Target, a DUF2508 domain-containing protein from Peribacillus: MFFRKKKRLRNEFNEALIEELEQLKRNWHNQKSLLEKSVDPSEEVIAQARLAEVKYFYLFREVKRRNVHIQR

Starting binder, a 120-residue nanobody (VHH): EVQLVESGGGLVQPGGSLRLSCTTSTSTSGITWRGWYRQAPGKQRELVASIFSLGVTEYADSMKGRFTISRDNARNTVFLEMNNLTTEDTAVYYCNALIEPGGGELYDYWGQGTQVTVSS

In silico complex, binder last:
Amino acid sequence: MFFRKKKRLRNEFNEALIEELEQLKRNWHNQKSLLEKSVDPSEEVIAQARLAEVKYFYLFREVKRRNVHIQR
Amino acid sequence: EVQLVESGGGLVQPGGSLRLSCTTSTSTSGITWRGWYRQAPGKQRELVASIFSLGVTEYADSMKGRFTISRDNARNTVFLEMNNLTTEDTAVYYCNALIEPGGGELYDYWGQGTQVTVSS
């Protein structure tokens, strides 16, 4: 009972990490698209795209380091 | 298949400089992150410097401002300029790239490594 309960909580944590990773990936792609479509983009637009990229790859490397399976 | 080819390593005296190059076999449009790692004998591989597709750069704290990562996207090449080298910089230097070829998955590619030796 304890072993199954502990195992399920770990699986839910890993799924939350995977979901967060997918959200960051979507945001990064959206920000990249906005930047690519902009004529003479502002520093704010550029900064937001760069931030989204760094956030995504930081979490990606963290997930990979923890050996969390990404695909389902 | 993507290939990474490193060059520019060699023997240099303390205080000297080297410029490493890493050329990918594909255009940079799919490359999202590139970095340089190094591994000295008996030590773990460590990140030295990285450059993101949108131009953000990051460096390991131990570089002391001596190393500079840069790129030439027209040539599919990333560079590591290493200045004021010491014997502690002796290592094999590896290029690493993360590539998203349009399918939403990231693939991790490594070069063969190039030896840097700092010795008088």

The site lay on the target's helices. It combined the aromatic side chains of Trp28, Tyr56, Phe57, Tyr58 and Phe60 with the aliphatic Leu35, Ala49 and Val54. Its charges were mostly positive (Lys25, Lys32, Arg50, Arg61 and Lys64), with His29 and the acidic Glu53 as further polar partners.

All structures and binding outcomes here came from computation, not from experiment. Each round was compared with the parent, the best design up to that point, beginning with a nanobody that could not be placed reliably on the target. Residues are numbered sequentially along each chain, not by an antibody scheme.

## Round 1: Glu100

Asparagine in place of Glu100, in the binder's CDR3, was predicted to bind worse. The substitution shortened the side chain and removed a negative charge, but neither version had a dependable pose from which to explain the loss.

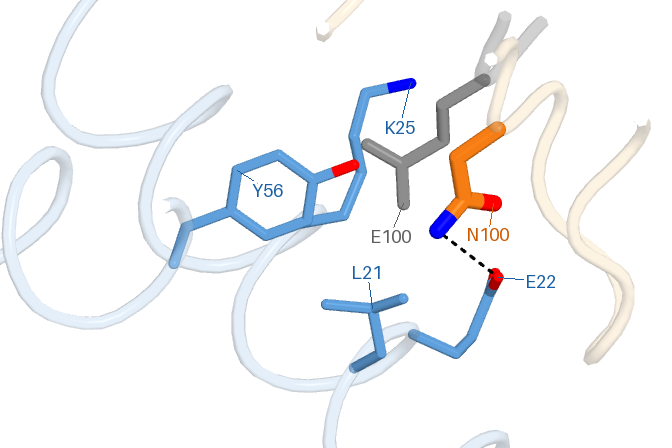
Asparagine (orange) in place of Glu100 (gray), with target Leu21, Glu22, Lys25 and Tyr56 in blue and the parent overlaid on the new pose. Each close-up shows one of several predicted models, with close polar atoms joined by dashes; a bond that most other predictions lack is treated as absent in the text.

## Round 2: Glu100 and Asp108

Alanine in place of Glu100 and phenylalanine in place of Asp108 together ranked lower. Removing acids from CDR3 may have suited this basic site poorly, although the pose stayed uncertain and the two effects could not be separated.

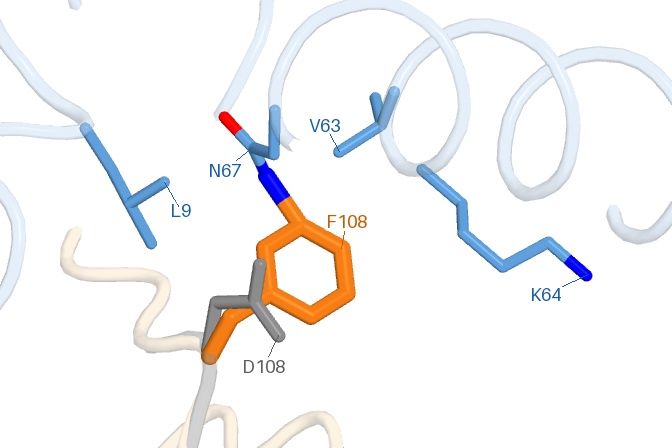
Phenylalanine in place of Asp108, with target Leu9, Val63, Lys64 and Asn67 and the parent overlaid on the new pose.

## Round 3: Leu54 and Val56

In CDR2, phenylalanine in place of Leu54 with alanine in place of Val56 was predicted to be deleterious. One hydrophobic side chain grew while the other shrank, and no reliable contacts showed which mattered.

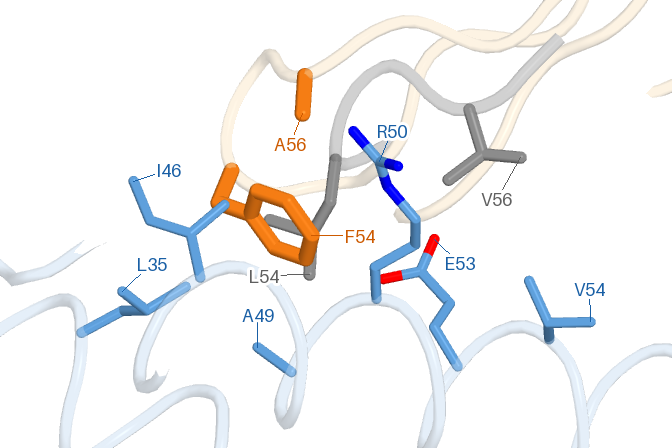
Phenylalanine in place of Leu54 and alanine in place of Val56, with target Leu35, Ile46, Ala49, Arg50, Glu53 and Val54.

## Round 4: Glu105

Lysine in place of Glu105 was predicted to be neutral. Reversing this CDR3 charge left the binder's position unresolved, and the substitution was not kept.

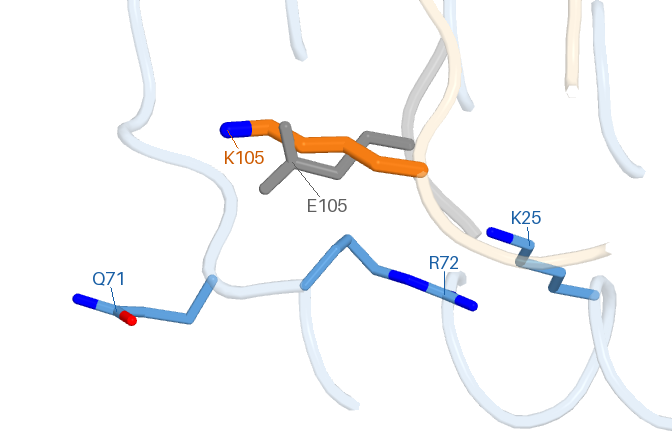
Lysine in place of Glu105, with target Lys25, Gln71 and Arg72.

## Round 5: Gly104

Serine in place of Gly104 ranked about level with the parent. Replacing glycine usually restricts a loop's flexibility, but this CDR3 change produced no settled pose and was set aside.

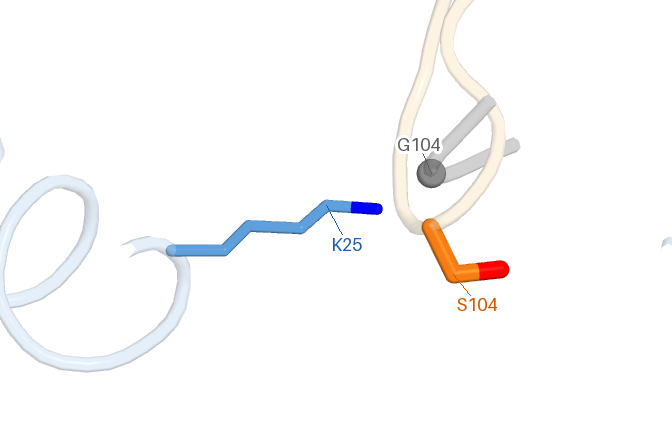
Serine in place of Gly104, with target Lys25.

## Round 6: Phe52

With arginine in place of Phe52, the nanobody was predicted to bind worse. CDR2 exchanged an aromatic ring for a flexible, positive side chain, plausibly a poor match for a basic surface, though no trustworthy pose supported that reading.

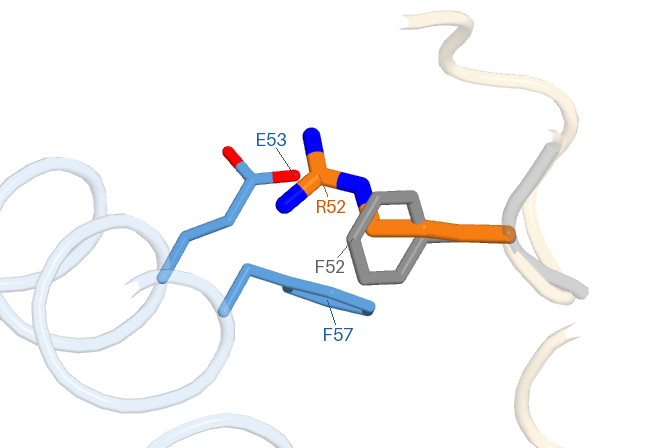
Arginine in place of Phe52, with target Glu53 and Phe57 and the parent overlaid on the new pose.

## Round 7: Thr32 and Ser53

Leucine in place of Thr32 in CDR1, combined with glutamine in place of Ser53 in CDR2, ranked lower. Both replaced small hydroxyl-bearing residues with larger ones, but the modelled complex was too uncertain to supply a cause. The starting nanobody remained the parent.

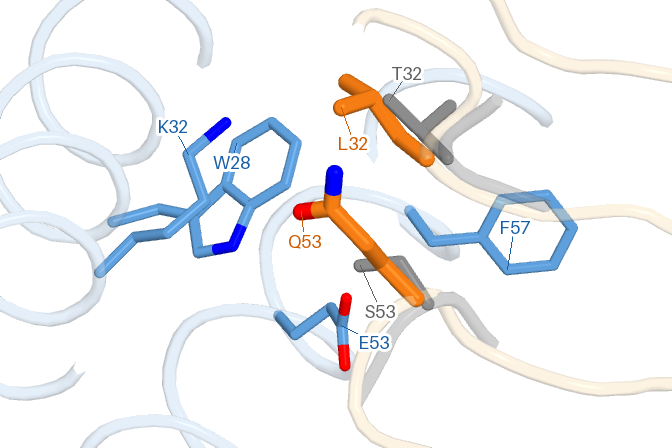
Leucine in place of Thr32 and glutamine in place of Ser53, with target Trp28, Lys32, Glu53 and Phe57.

## Round 8: Leu106

Isoleucine in place of Leu106, in CDR3, was predicted to bind far better. The binder now adopted a credible pose, with its Ile106 resting against target Tyr56, Phe57 and Phe60.

Leucine and isoleucine are the same size and similarly hydrophobic, so the likely difference was shape. Isoleucine branches next to the backbone, which may have fitted this aromatic patch better or steadied the loop. The variant became the parent.

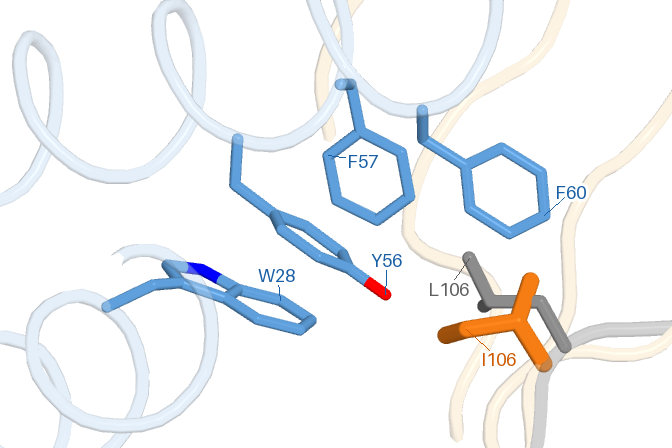
Isoleucine in place of Leu106, with target Trp28, Tyr56, Phe57 and Phe60.

## Round 9: Val56

Threonine in place of Val56 ranked lower than the new parent. The CDR2 valine had touched target Arg50 and Val54, whereas threonine kept only the Val54 contact. The two side chains have nearly the same shape, so exchanging a methyl for a hydroxyl probably cost useful nonpolar contact. Valine was retained.

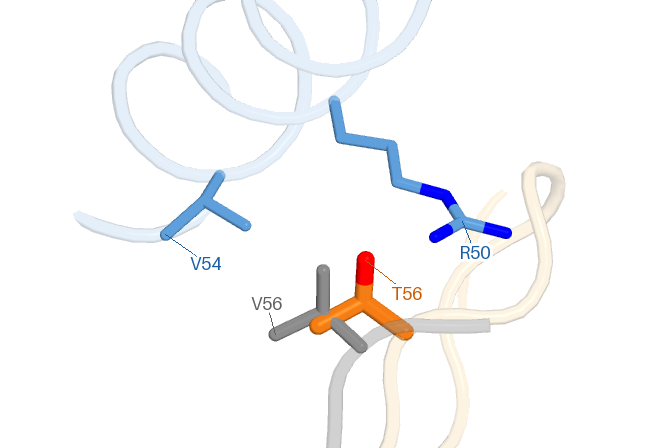
Threonine in place of Val56, with target Arg50 and Val54.

## Round 10: Leu98

Isoleucine in place of Leu98 was predicted to be strongly deleterious. In the parent, this CDR3 leucine lay against target Phe57 and Phe60, while the variant could no longer be positioned with confidence. The exchange that helped at binder position 106 thus did harm here, suggesting that each position needed its own branching pattern even against the same rings.

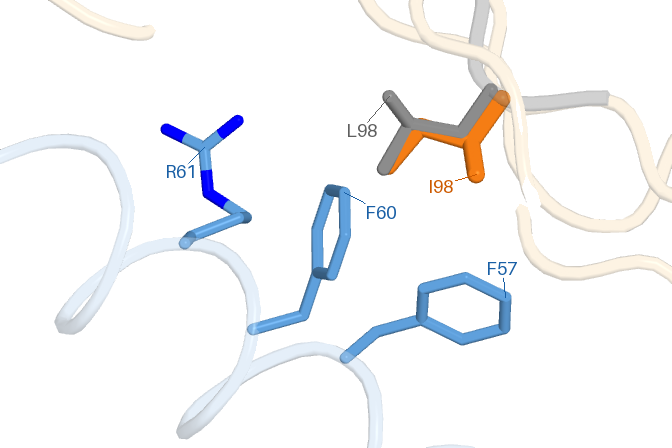
Isoleucine in place of Leu98, with target Phe57, Phe60 and Arg61.

## Round 11: Trp33 and Phe52

Tyrosine in place of both Trp33 in CDR1 and Phe52 in CDR2 left the ranking essentially unchanged. Binder Trp33 had contacted target Phe57 and Arg61; the smaller tyrosine lost Phe57 but stayed against Arg61 and hydrogen-bonded to it. Binder Tyr52 preserved the phenylalanine's contacts with target Glu53, Val54 and Phe57, and also hydrogen-bonded to Arg61.

The polar gains may only have offset the lost ring contact. The pair was not adopted.

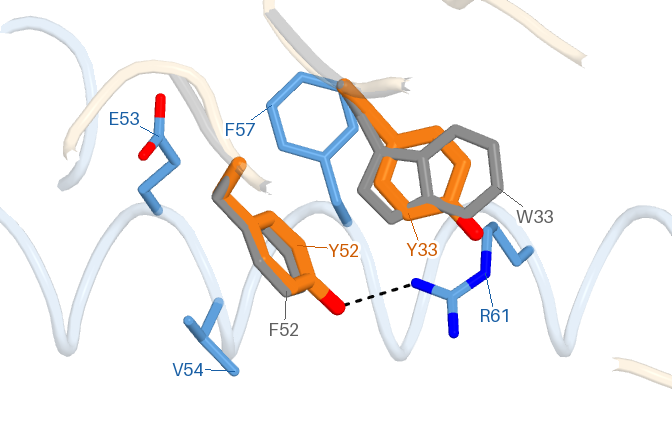
Tyrosine in place of both Trp33 and Phe52, with target Glu53, Val54, Phe57 and Arg61.

## Round 12: Val56 and Asp108

A variant with tryptophan in place of Val56 and arginine in place of Asp108 ranked far lower. It had no reliable pose, whereas the parent's Val56 had sat against target Arg50 and Val54 and its Asp108 had formed a salt bridge with target Lys64. Tryptophan may have been too bulky, and arginine may have been repelled by the lysine. Either could account for the drop.

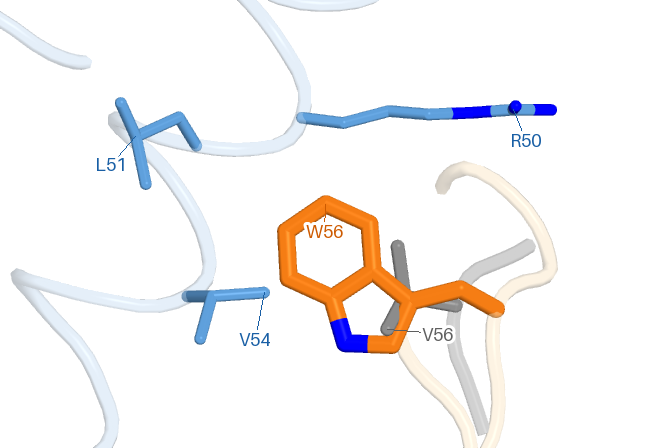
Tryptophan in place of Val56, overlaid on the parent's pose, with target Arg50, Leu51 and Val54.

## Round 13: Trp33

On its own, tyrosine in place of Trp33 was predicted to be neutral. This time the ring kept the tryptophan's contacts with target Phe57 and Arg61, and both it and binder Ser50 gained hydrogen bonds to that arginine.

Either aromatic residue seemed to serve. New hydrogen bonds can bring little net benefit, since their partners must give up bonds to water. The parent kept tryptophan.

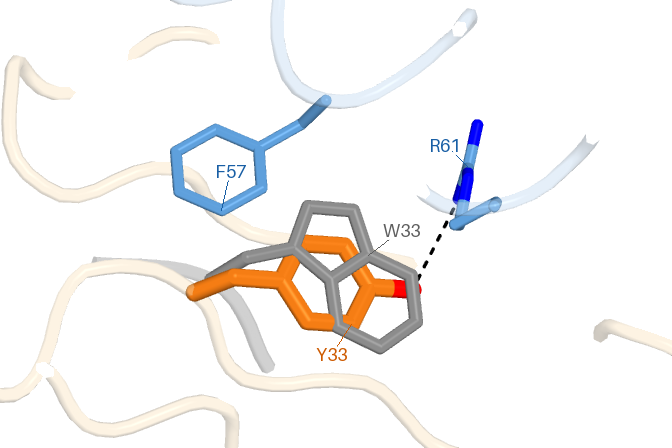
Tyrosine in place of Trp33, with target Phe57 and Arg61.

## Round 14: Ser53

Threonine in place of Ser53 was predicted to bind far worse. Like the serine, it hydrogen-bonded to target Glu53 through both backbone and side chain, and binder Phe52 even gained a contact with target Tyr58.

The contacts did not explain the result. The added methyl may have strained CDR2, but that is conjecture. Serine stayed.

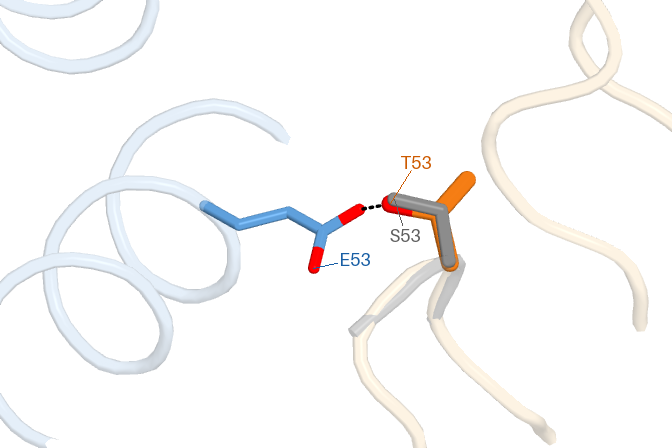
Threonine in place of Ser53, with target Glu53.

## Round 15: Leu98 and Ile106

Arginine in place of Leu98, together with leucine in place of Ile106, was predicted to be highly deleterious. Between them, the parent's two CDR3 residues had covered target Tyr56, Phe57 and Phe60, and without them the pose became uncertain.

The variant both put a charge at a hydrophobic contact and undid round 8. That reversal might have been enough, so the arginine's own effect remained unknown.

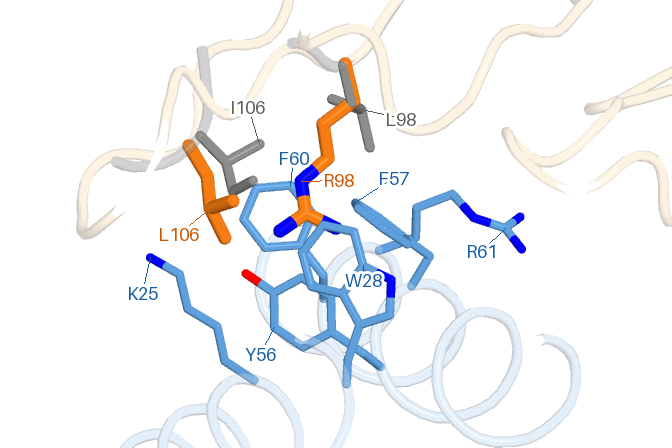
Arginine in place of Leu98 and leucine in place of Ile106, overlaid on the parent's pose, with target Lys25, Trp28, Tyr56, Phe57, Phe60 and Arg61.

## Round 16: Thr32 and Phe52

Aspartate in place of Thr32 with tyrosine in place of Phe52 ranked higher. Binder Tyr52 kept the ring's contacts with target Glu53, Val54 and Phe57 and added a hydrogen bond to target Arg61. Binder Thr32 had touched target Trp28 and Phe57; aspartate retained only Phe57 and sat near the like charge of target Glu53, normally a liability.

Other contacts rearranged. Binder Leu54 reached target Trp28, and binder Glu100 traded its salt bridge with target Lys25 for close contact and a hydrogen bond with target Tyr56. Binder Trp33 and Leu98 both lost touch with target Phe57.

Neither substitution could be credited alone, particularly as Tyr52 had made the same hydrogen bond in round 11 without a gain. The benefit may have come from the wider rearrangement. Both joined Ile106 in the new parent.

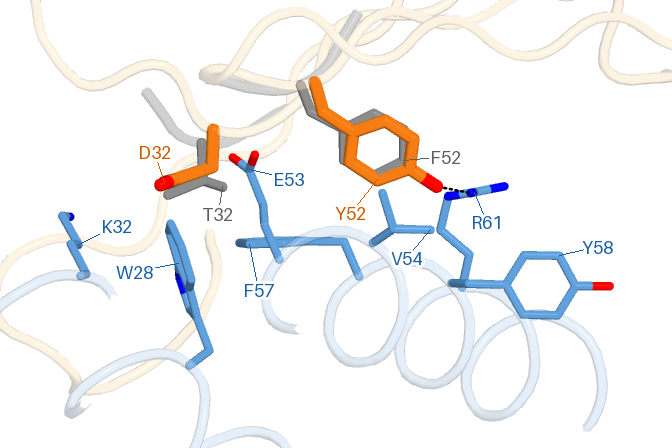
Aspartate in place of Thr32 and tyrosine in place of Phe52, with target Trp28, Lys32, Glu53, Val54, Phe57, Tyr58 and Arg61.

## Round 17: Leu98

Made on this parent, isoleucine in place of Leu98 ranked far lower. Leucine had leaned on target Phe60 and Arg61, while isoleucine met Phe57 and Phe60. Binder Trp33 regained target Phe57, but binder Ile106 lost it, and binder Glu100 lost both its packing against target His29 and its hydrogen bond to target Tyr56.

Taken with round 10, this suggested that branching next to the backbone at position 98 disturbed the seating of the rest of CDR3.

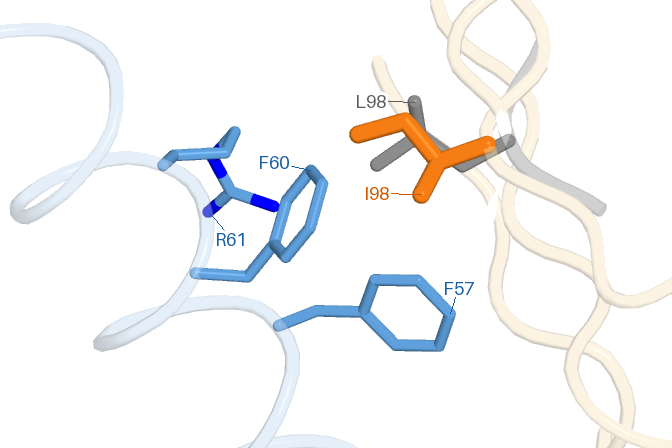
Isoleucine in place of Leu98, with target Phe57, Phe60 and Arg61.

## Round 18: Val56 and Leu98

With threonine in place of Val56 and isoleucine in place of Leu98, the design was predicted to bind far worse. The pose shifted. Binder Thr56 stayed against target Val54 and replaced valine's packing against target Arg50 with a hydrogen bond, while binder Ile98 again touched target Phe57 and Phe60 but not Arg61.

As before, target Phe57 gained binder Trp33 and lost binder Ile106. Binder Glu100 gave up its hydrogen bond to target Tyr56 and recovered the salt bridge with target Lys25. Ile98 alone had caused a large drop, so it probably explained much of this one, and the new polar contacts did not compensate. Neither substitution was kept.

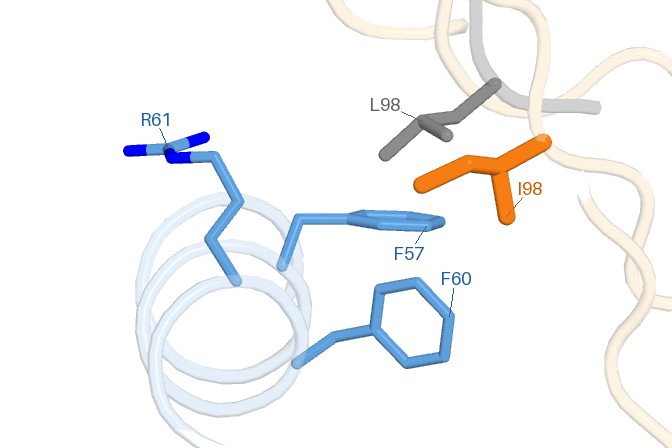
Isoleucine in place of Leu98 in the double variant, with target Phe57, Phe60 and Arg61.

## The resulting design

The best design was that of round 16, carrying aspartate in place of Thr32, tyrosine in place of Phe52 and isoleucine in place of Leu106. It ranked far higher than the start, though its predicted interface was only moderately confident.

Final sequence: EVQLVESGGGLVQPGGSLRLSCTTSTSTSGIDWRGWYRQAPGKQRELVASIYSLGVTEYADSMKGRFTISRDNARNTVFLEMNNLTTEDTAVYYCNALIEPGGGEIYDYWGQGTQVTVSS

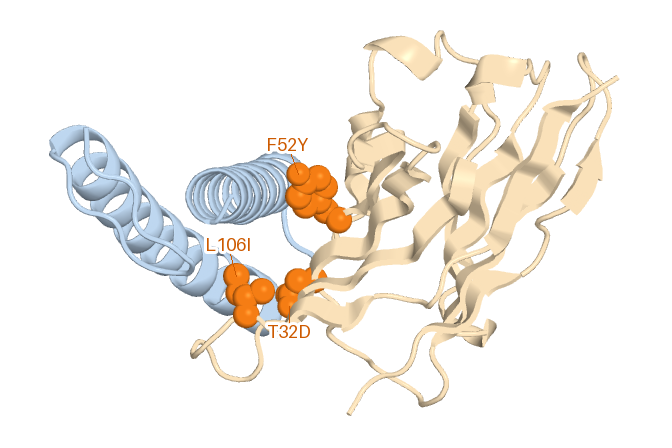
The final complex, with the target pale blue, the binder pale orange and the side chains that differ from the start as orange spheres.

## What the predictions favored

The predictions favored precisely shaped aliphatic side chains in CDR3: isoleucine at binder position 106 against target Tyr56, Phe57 and Phe60, and leucine at 98 against target Phe60 and Arg61. Beside them they favored aromatic rings, with tryptophan or tyrosine at binder position 33 and tyrosine at 52, the latter beneficial only when tried with Asp32.

In CDR2, they favored serine at 53, hydrogen-bonded to target Glu53, and nonpolar valine at 56 against target Arg50 and Val54. Binder Leu54, never varied alone, spanned target Trp28, Leu35, Ala49, Arg50 and Glu53. Acidic binder residues completed the modelled interface, with Glu58 paired to target Arg61, Asp108 to target Lys64, and Glu100 hydrogen-bonded to target His29 and Tyr56.

The clearest binder residues to avoid were isoleucine at 98, leucine at 106 and threonine at 53, followed by threonine at 56. Variants that removed the acids at 100 or 108, put arginine at 52 or 98, or put tryptophan at 56 also ranked lower, though that evidence came from paired substitutions or uncertain poses. Overall, side-chain shape appeared to matter more on this target than additional hydrogen bonds.